# Editing a minibinder against a Deinococcus histidine phosphatase family protein

The target is a histidine phosphatase family protein from Deinococcus.

Target sequence: MDVYLARHGQTEWNVQRRGQGQLDSPLTPLGVAQARGHARTLADVPFMRAYCSPLGRAQRSAELILQGRHVPLVPLDDLREVHLGELAGLLPHERQARFPALAEARRRDKFRTVMPGGESYETASPRAARAAGVLRATPGPVLVVAHEMIGRLLRLHLLGLTPQEALALDHPQDALYRVTPGPTLWLSRAGGEFQPLDP

Starting minibinder: MTYTPEQQALIDAVFERREARRERRREDLERLLAAPSSGRSARARAYLAAQLALVNRPPSDALAAVLTGDDDDDFF

Predicted structure:
């Protein structure tokens, strides 16, 4: 297993703080630049295969990362962002106004609290496990382009994290993580080289 | 670059929210790493430590950190 995990670049709804989930919005110019920065960092990695979420922001980011390369890019439905249900498209104050009890419920148990009409981390976790299985079965270095919430679940399954540990993770849009079969993890920021992350 | 006072207030608000989010992540990661390690794999612990190092990384340019910072957190 040699997995390079990228998040899609910044989108217009990221800038607005509008929840996306399984809806979509275009990459900003910064989002395009972030994906191109990943392309430069990853230029010499001999990817055998790339997987991405089928959502437009992830596919576009993956295309930019792999532009000019002959790497098979396969969308996987199981890599879609966690489904936000009725929260998709809403600003923070709209979510609070429409679902005033939800913030407290998520504060008590973020992993299990289901978003109305959508998923929780718990109910999305089986499909993240299937996606992790596809990654483990793929020989050689593989690129994955996905999203913040599903990316936490991927790392939960790839690294054997608890729910609490997974929920504490972050993935800045300019960061790349490399997950290998060995004990060493690597981090790169856009335009930088990978650095070992040994405690 | 010149911003109106209104534009500057919006930039400041974005910076403050992103710093507050970073601080919450730091506290969560520190709490998790301080807990007894029974049942936690060495790889999982290494990854959490790497995440904490990322959160603690000082910005090399405060404006660039704000502009490239992530505001696409779980929205709760």
């Amino acid at each position: 297993m040699d997995v390079y995990l990228a998040r899609h670049g910044q989108t217009e709804w990221n800038v607005q703080r509008r929840g996306q989930g399984q809806l979509d919005s275009p990459l900003t110019p910064l989002g395009v630049a972030q994906a191109r920065g990943h392309a430069r960092t990853l230029a010499d990695v001999p990817f055998m295969r790339a997987y991405c979420s089928p959502l437009g922001r992830a596919q576009r980011s993956a295309e930019l990362i792999l532009q000019g390369r002959h790497v098979p890019l396969v969308p996987l439905d199981d890599l879609r962002e966690v489904h936000l249900g009725e929260l998709a498209g809403l600003l923070p104050h709209e979510r609070q106004a429409r679902f005033p009890a939800l913030a407290e419920a998520r504060r008590r148990d973020k992993f299990r609290t289901v978003m109305p009409g959508g998923e929780s981390y718990e109910t999305a976790s089986p499909r993240a496990a299937r996606a992790a299985g596809v990654l483990r079965a793929t020989p050689g270095p593989v690129l994955v382009v996905a999203h913040e919430m599903i990316g936490r679940l991927l790392r939960l399954h790839l690294l054997g994290l608890t729910p609490q540990e997974a929920l504490a993770l972050d993935h800045p849009q300019d960061a790349l993580y490399r997950v290998t079969p060995g004990p060493t993890l690597w981090l790169s920021r856009a335009g930088g080289e990978f650095q070992p992350l040994d405690p | 670059m010149t911003y109106t006072p209104e534009q500057q207030a919006l930039i400041d608000a974005v910076f403050e929210r992103r710093e507050a989010r970073r601080e919450r992540r730091r506290e969560d990661l520190e709490r998790l790493l301080a807990a007894p390690s029974s049942g936690r794999s060495a790889r999982a612990r290494a990854y959490l430590a790497a995440q904490l190092a990322l959160v603690n990384r000082p910005p090399s340019d405060a404006l660039a950190a704000v502009l490239t910072g992530d505001d696409d957190d779980d929205f709760f």

All structures and effects on binding described here are computed predictions, not laboratory measurements.

## L29→M and L67→Y

The L29→M, L67→Y mutant is predicted to bind about as strongly as the starting design, which remains the current lead. In helix 1, methionine only grazes target A168, where leucine rested. In helix 3, tyrosine meets target V15 and makes a backbone hydrogen bond to target Q10. The pose shifts, and the gains and losses may cancel.

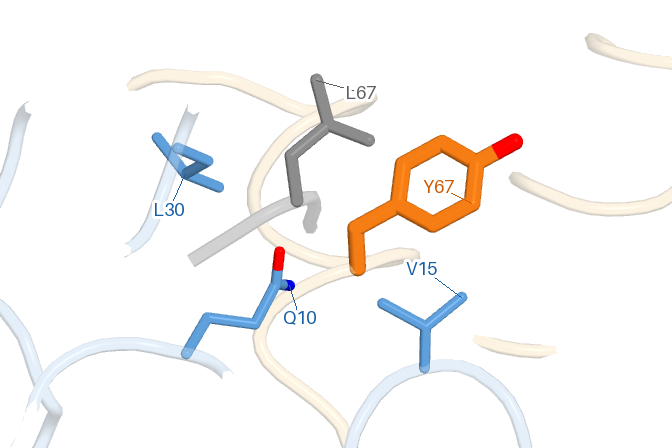
L67→Y near target Q10, V15 and L30, with the old side chain gray (overlaid on the new pose), the new one orange and target residues blue. Throughout, dashed lines are the polar contacts of just the one model drawn; the text follows the consensus of the predictions, so the two can differ.

## R25→F

When R25→F is introduced, predicted binding declines. This helix 1 arginine lies against target D170 and hydrogen-bonds to the backbone of target L167. A phenyl ring offers no equivalent polar chemistry, a plausible cause, although the mutant cannot be placed reliably enough to check.

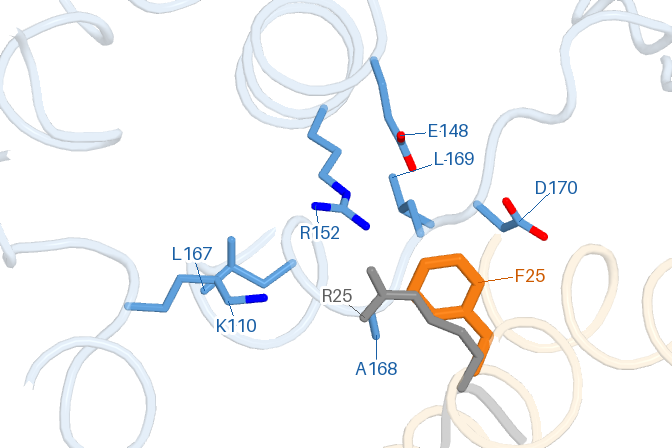
R25→F near target R152, L167 and D170.

## A44→S

Following A44→S, the binder is expected to bind about as strongly as before, and the edit is dropped. Either side chain in helix 2 only brushes target L159 and L161, so the hydroxyl probably has little to work with.

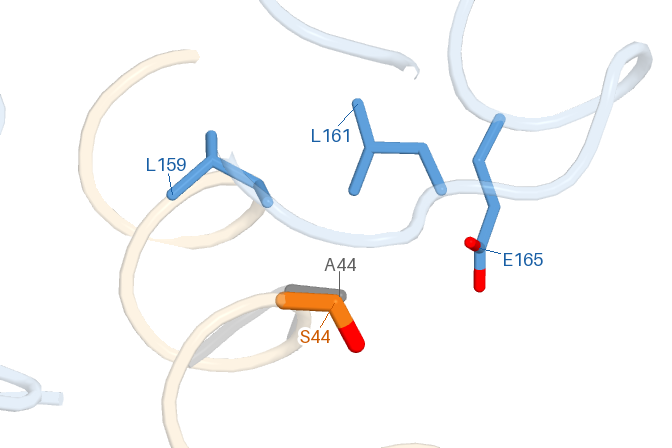
A44→S near target L159, L161 and E165.

## R43→E and Y47→H

For the R43→E, Y47→H mutant, predicted affinity rises sharply, making it the current lead. In helix 2, position 43 moves its hydrogen bond from the backbone of target T180 to that of G182. Histidine keeps tyrosine's hydrogen bond to target R155 and its contacts with L159, L169 and Y177, but leaves L185. The smaller ring may let the helix seat better, as binder A46 now meets target P183, but this mutant alone cannot separate the edits.

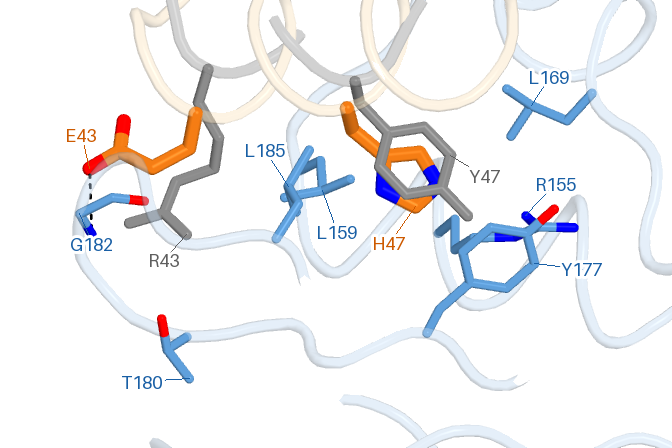
Y47→H and R43→E near target R155, Y177, T180 and G182.

## A65→E, T68→G and D72→A

The A65→E, T68→G, D72→A mutant seems, in the prediction, to bind more strongly, and it becomes the current lead. In helix 3, E65 takes up the contact with target L30 that T68 had, while binder G68 and A64 gain backbone hydrogen bonds to target Q173 and Q10, respectively. Glycine may allow the main chain a closer approach. Position 72, in the binder's tail, has no steady partner before or after. No single edit can be credited.

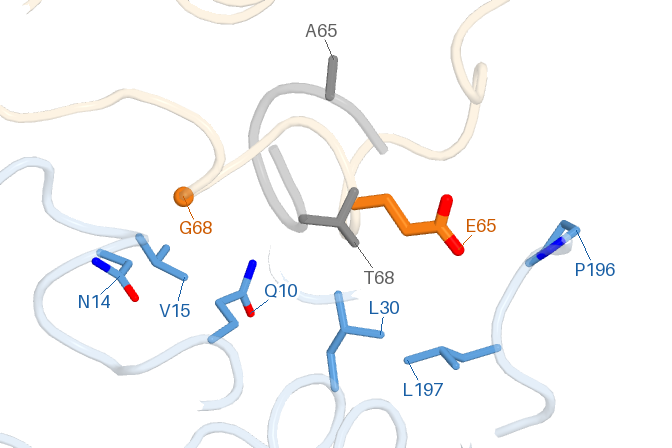
T68→G and A65→E near target Q10, V15 and L30, with the old binder overlaid.

## E43→R

When E43→R is introduced, modelled binding holds steady, so the current lead keeps glutamate. Arginine regains its hydrogen bond to the backbone of target T180 and lies along the P181–P183 loop. Since either charge serves, the earlier large gain most likely comes from Y47→H.

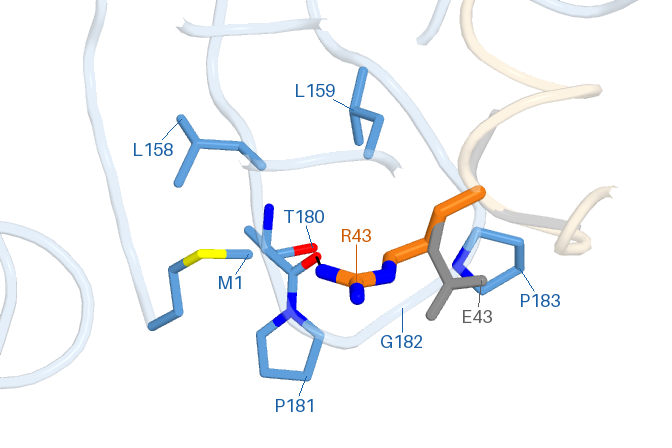
E43→R beside target T180, P181, G182 and P183.

## F75→L

Following F75→L, the binder is predicted to bind more strongly, and the edit is carried forward. In the tail, phenylalanine leaned on target R95. Leucine keeps that contact, adds a backbone hydrogen bond to it and reaches target L84 and L87. Binder F76 also gains target L87, and binder A72 makes a backbone hydrogen bond to target E148. The smaller hydrophobic side chain apparently helps the whole tail settle.

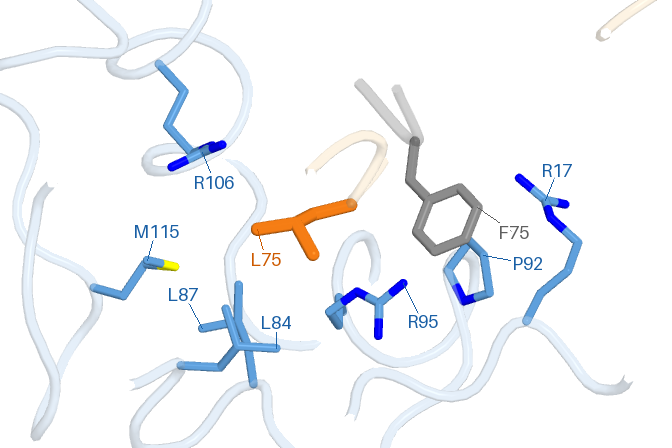
F75→L among target L84, L87 and R95.

## L54→A

For the L54→A mutant, predicted affinity falls steeply. This helix 2 leucine covers a hydrophobic patch formed by target P172, L185 and L187. Alanine makes no lasting contact, presumably because it is too short to bury that surface.

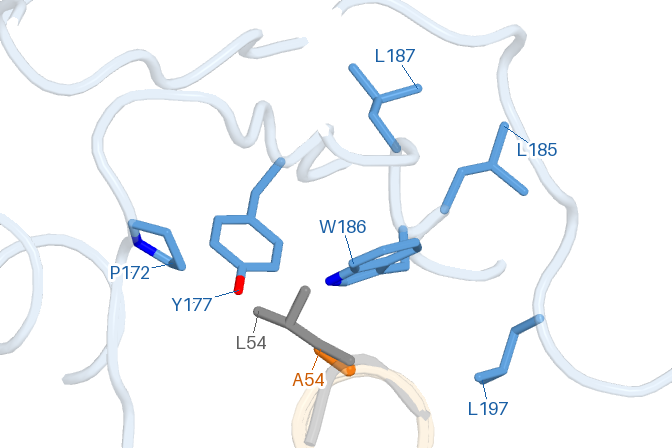
L54→A opposite target P172, L185 and L187.

## E19→D

The E19→D mutant appears, as modelled, to bind about as strongly as the current lead, and is not kept. Neither acid at this helix 1 position steadily touches the target, which fits the neutral result.

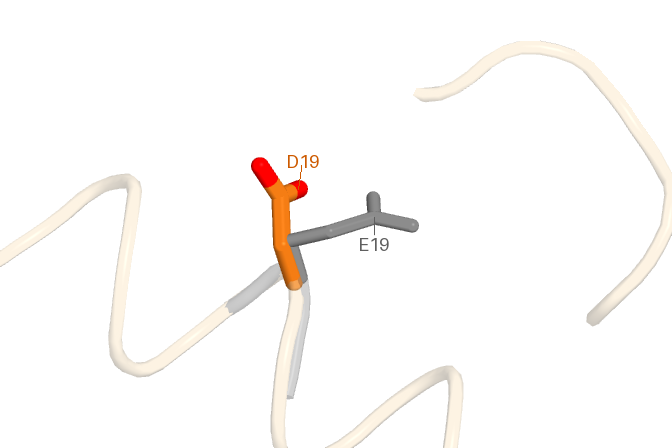
E19→D, with no target residue close enough to draw.

## A50→H and F76→L

When A50→H and F76→L are introduced, predicted binding declines sharply. In helix 2, histidine presses against target P183, T184, L185 and P199, a surface alanine only skimmed. At the tail's tip, phenylalanine lay against target L87, R95, Q96, L102 and A103, whereas leucine makes only glancing contacts. Crowding at 50 or loss of the ring at 76 could be responsible.

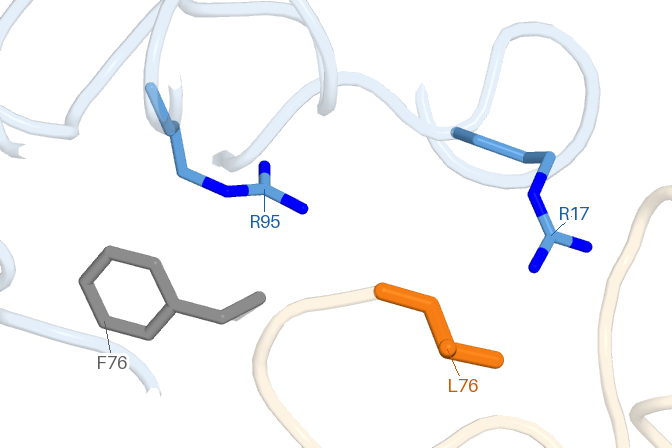
F76→L near target R17 and R95, with the old binder overlaid.

## A72→L

Following A72→L, the binder is expected to bind more weakly. Leucine reaches target L84, but the backbone hydrogen bond to target E148 disappears, and binder L75 loses its own hold on L84. The two tail leucines may be competing for one spot.

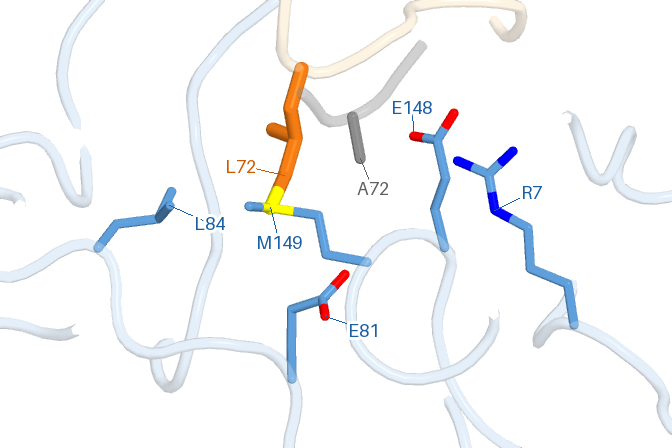
A72→L near target L84, E148 and M149.

## A50→H and L54→A

For the A50→H, L54→A mutant, computed affinity falls far below the current lead's. Histidine now meets target W186 and L197, while alanine again abandons the hydrophobic patch. L54→A causes a large loss by itself, and extra bulk a turn away evidently does not replace the leucine.

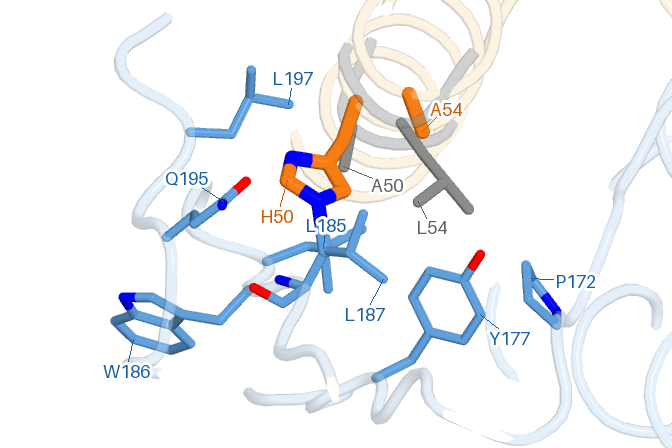
A50→H and L54→A near target P172, W186, L187 and L197.

## A50→H, D71→S and F76→L

The A50→H, D71→S, F76→L mutant is predicted to bind less strongly than the current lead. Histidine touches target P183 and P199. Serine gives up a salt bridge to target R152, but removes a negative charge near target E148 and D170 and hydrogen-bonds to E148. Binder L76 now nestles among target residues including L84, L87, M115 and M149. This rearrangement may explain why the loss is milder than with A50→H and F76→L alone.

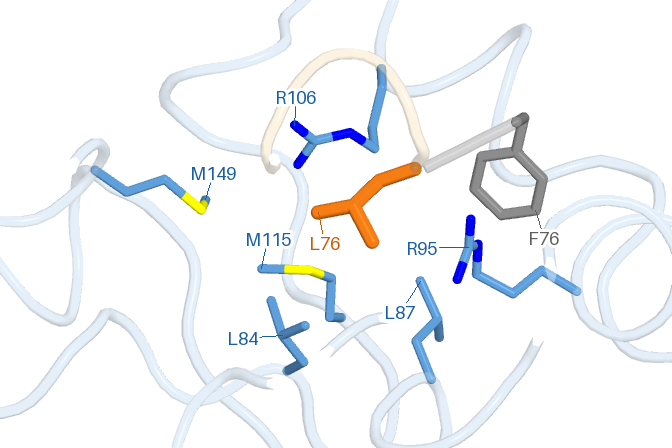
F76→L among target L84, L87, M115 and M149.

## L67→V

When L67→V is introduced, modelled binding declines. Valine sits against target V15, which leucine only grazed, so the local contacts do not explain the loss. A β-branched residue may suit helix 3 less well, and binder D70 does lose its close fit against target R17.

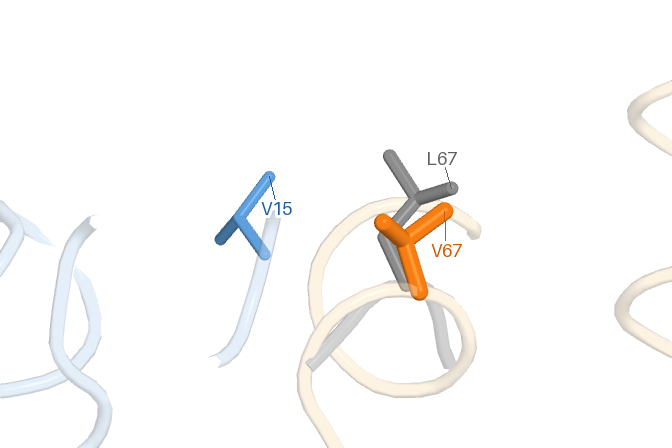
L67→V beside target V15.

## A20→R, A72→D and L75→F

Following A20→R, A72→D and L75→F, predicted binding is weaker. Position 20 in helix 1 has no steady partner either way. Aspartate at 72 loses the backbone hydrogen bond to target E148, perhaps through repulsion. Phenylalanine at 75 adds target M115 but loses the backbone hydrogen bond to target R95. Undoing the favorable F75→L probably contributes.

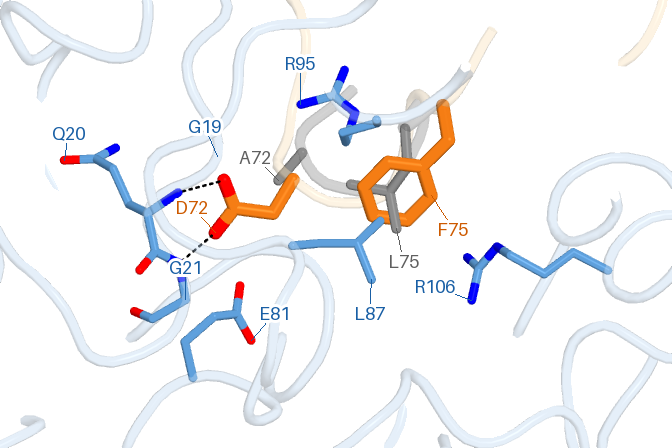
L75→F and A72→D near target E81, L87 and R95.

## L67→V and D71→R

For the L67→V, D71→R mutant, predicted affinity drops a long way. Valine only skims target N14, V15 and R17. Arginine forms salt bridges with target E148 and D170, but forfeits the one with target R152 and approaches the positive charge of target R7. The loss exceeds that of L67→V alone, suggesting that charge reversal is costly at this mixed-charge site.

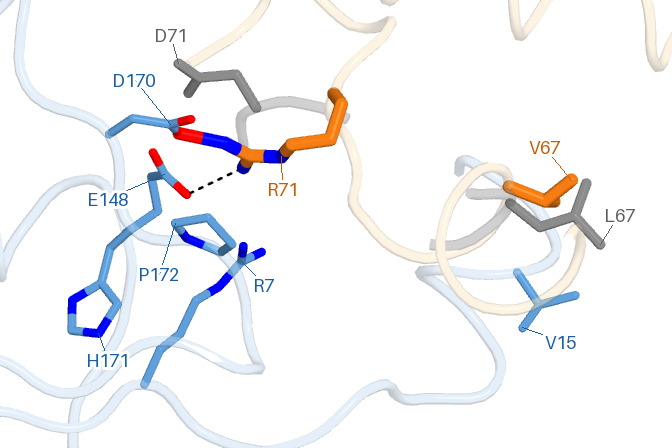
D71→R and L67→V near target R7, V15, E148 and D170, with the old binder overlaid.

## The final design and what the target wants

The best design is the current lead established by F75→L. It carries R43→E, Y47→H, A65→E, T68→G, D72→A and F75→L, and is predicted to bind far more strongly than the start, with a confidently modelled interface.

Final sequence: MTYTPEQQALIDAVFERREARRERRREDLERLLAAPSSGRSAEARAHLAAQLALVNRPPSDALAEVLGGDDADDLF

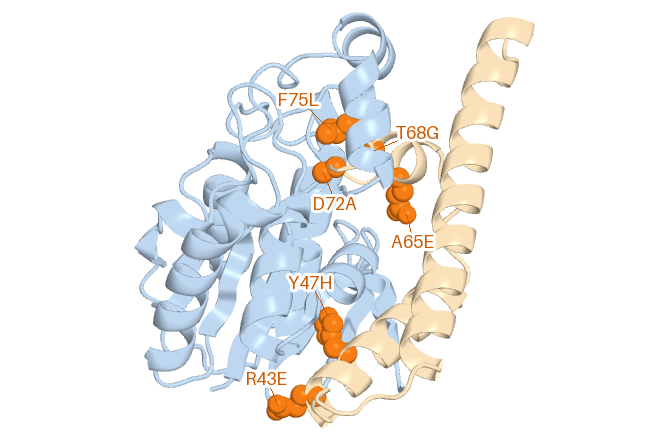
The final complex, with the target pale blue, the binder pale orange and side chains that differ from the start as orange spheres.

Along the binder's helices, the predictions favor arginine at 25 beside target L167 and D170, histidine over tyrosine at 47 against target R155, and a leucine-sized hydrophobe at 54 on target P172, L185 and L187. In the tail, they favor leucine at 75 against target L84, L87 and R95, probably with an aromatic ring at 76, and a small residue at 72. Binder E65 and G68 are supported only as a group with A72. Binder positions 19, 43 and 44 tolerate the substitutions tried.

The predictions disfavor phenylalanine at binder position 25, truncation at 54, valine at 67, bulk at 72 and probably arginine at 71. Histidine at 50 appears only in weaker mutants, though never alone. Added contacts are not enough here: the favored designs fill the hydrophobic patches while preserving backbone hydrogen bonds.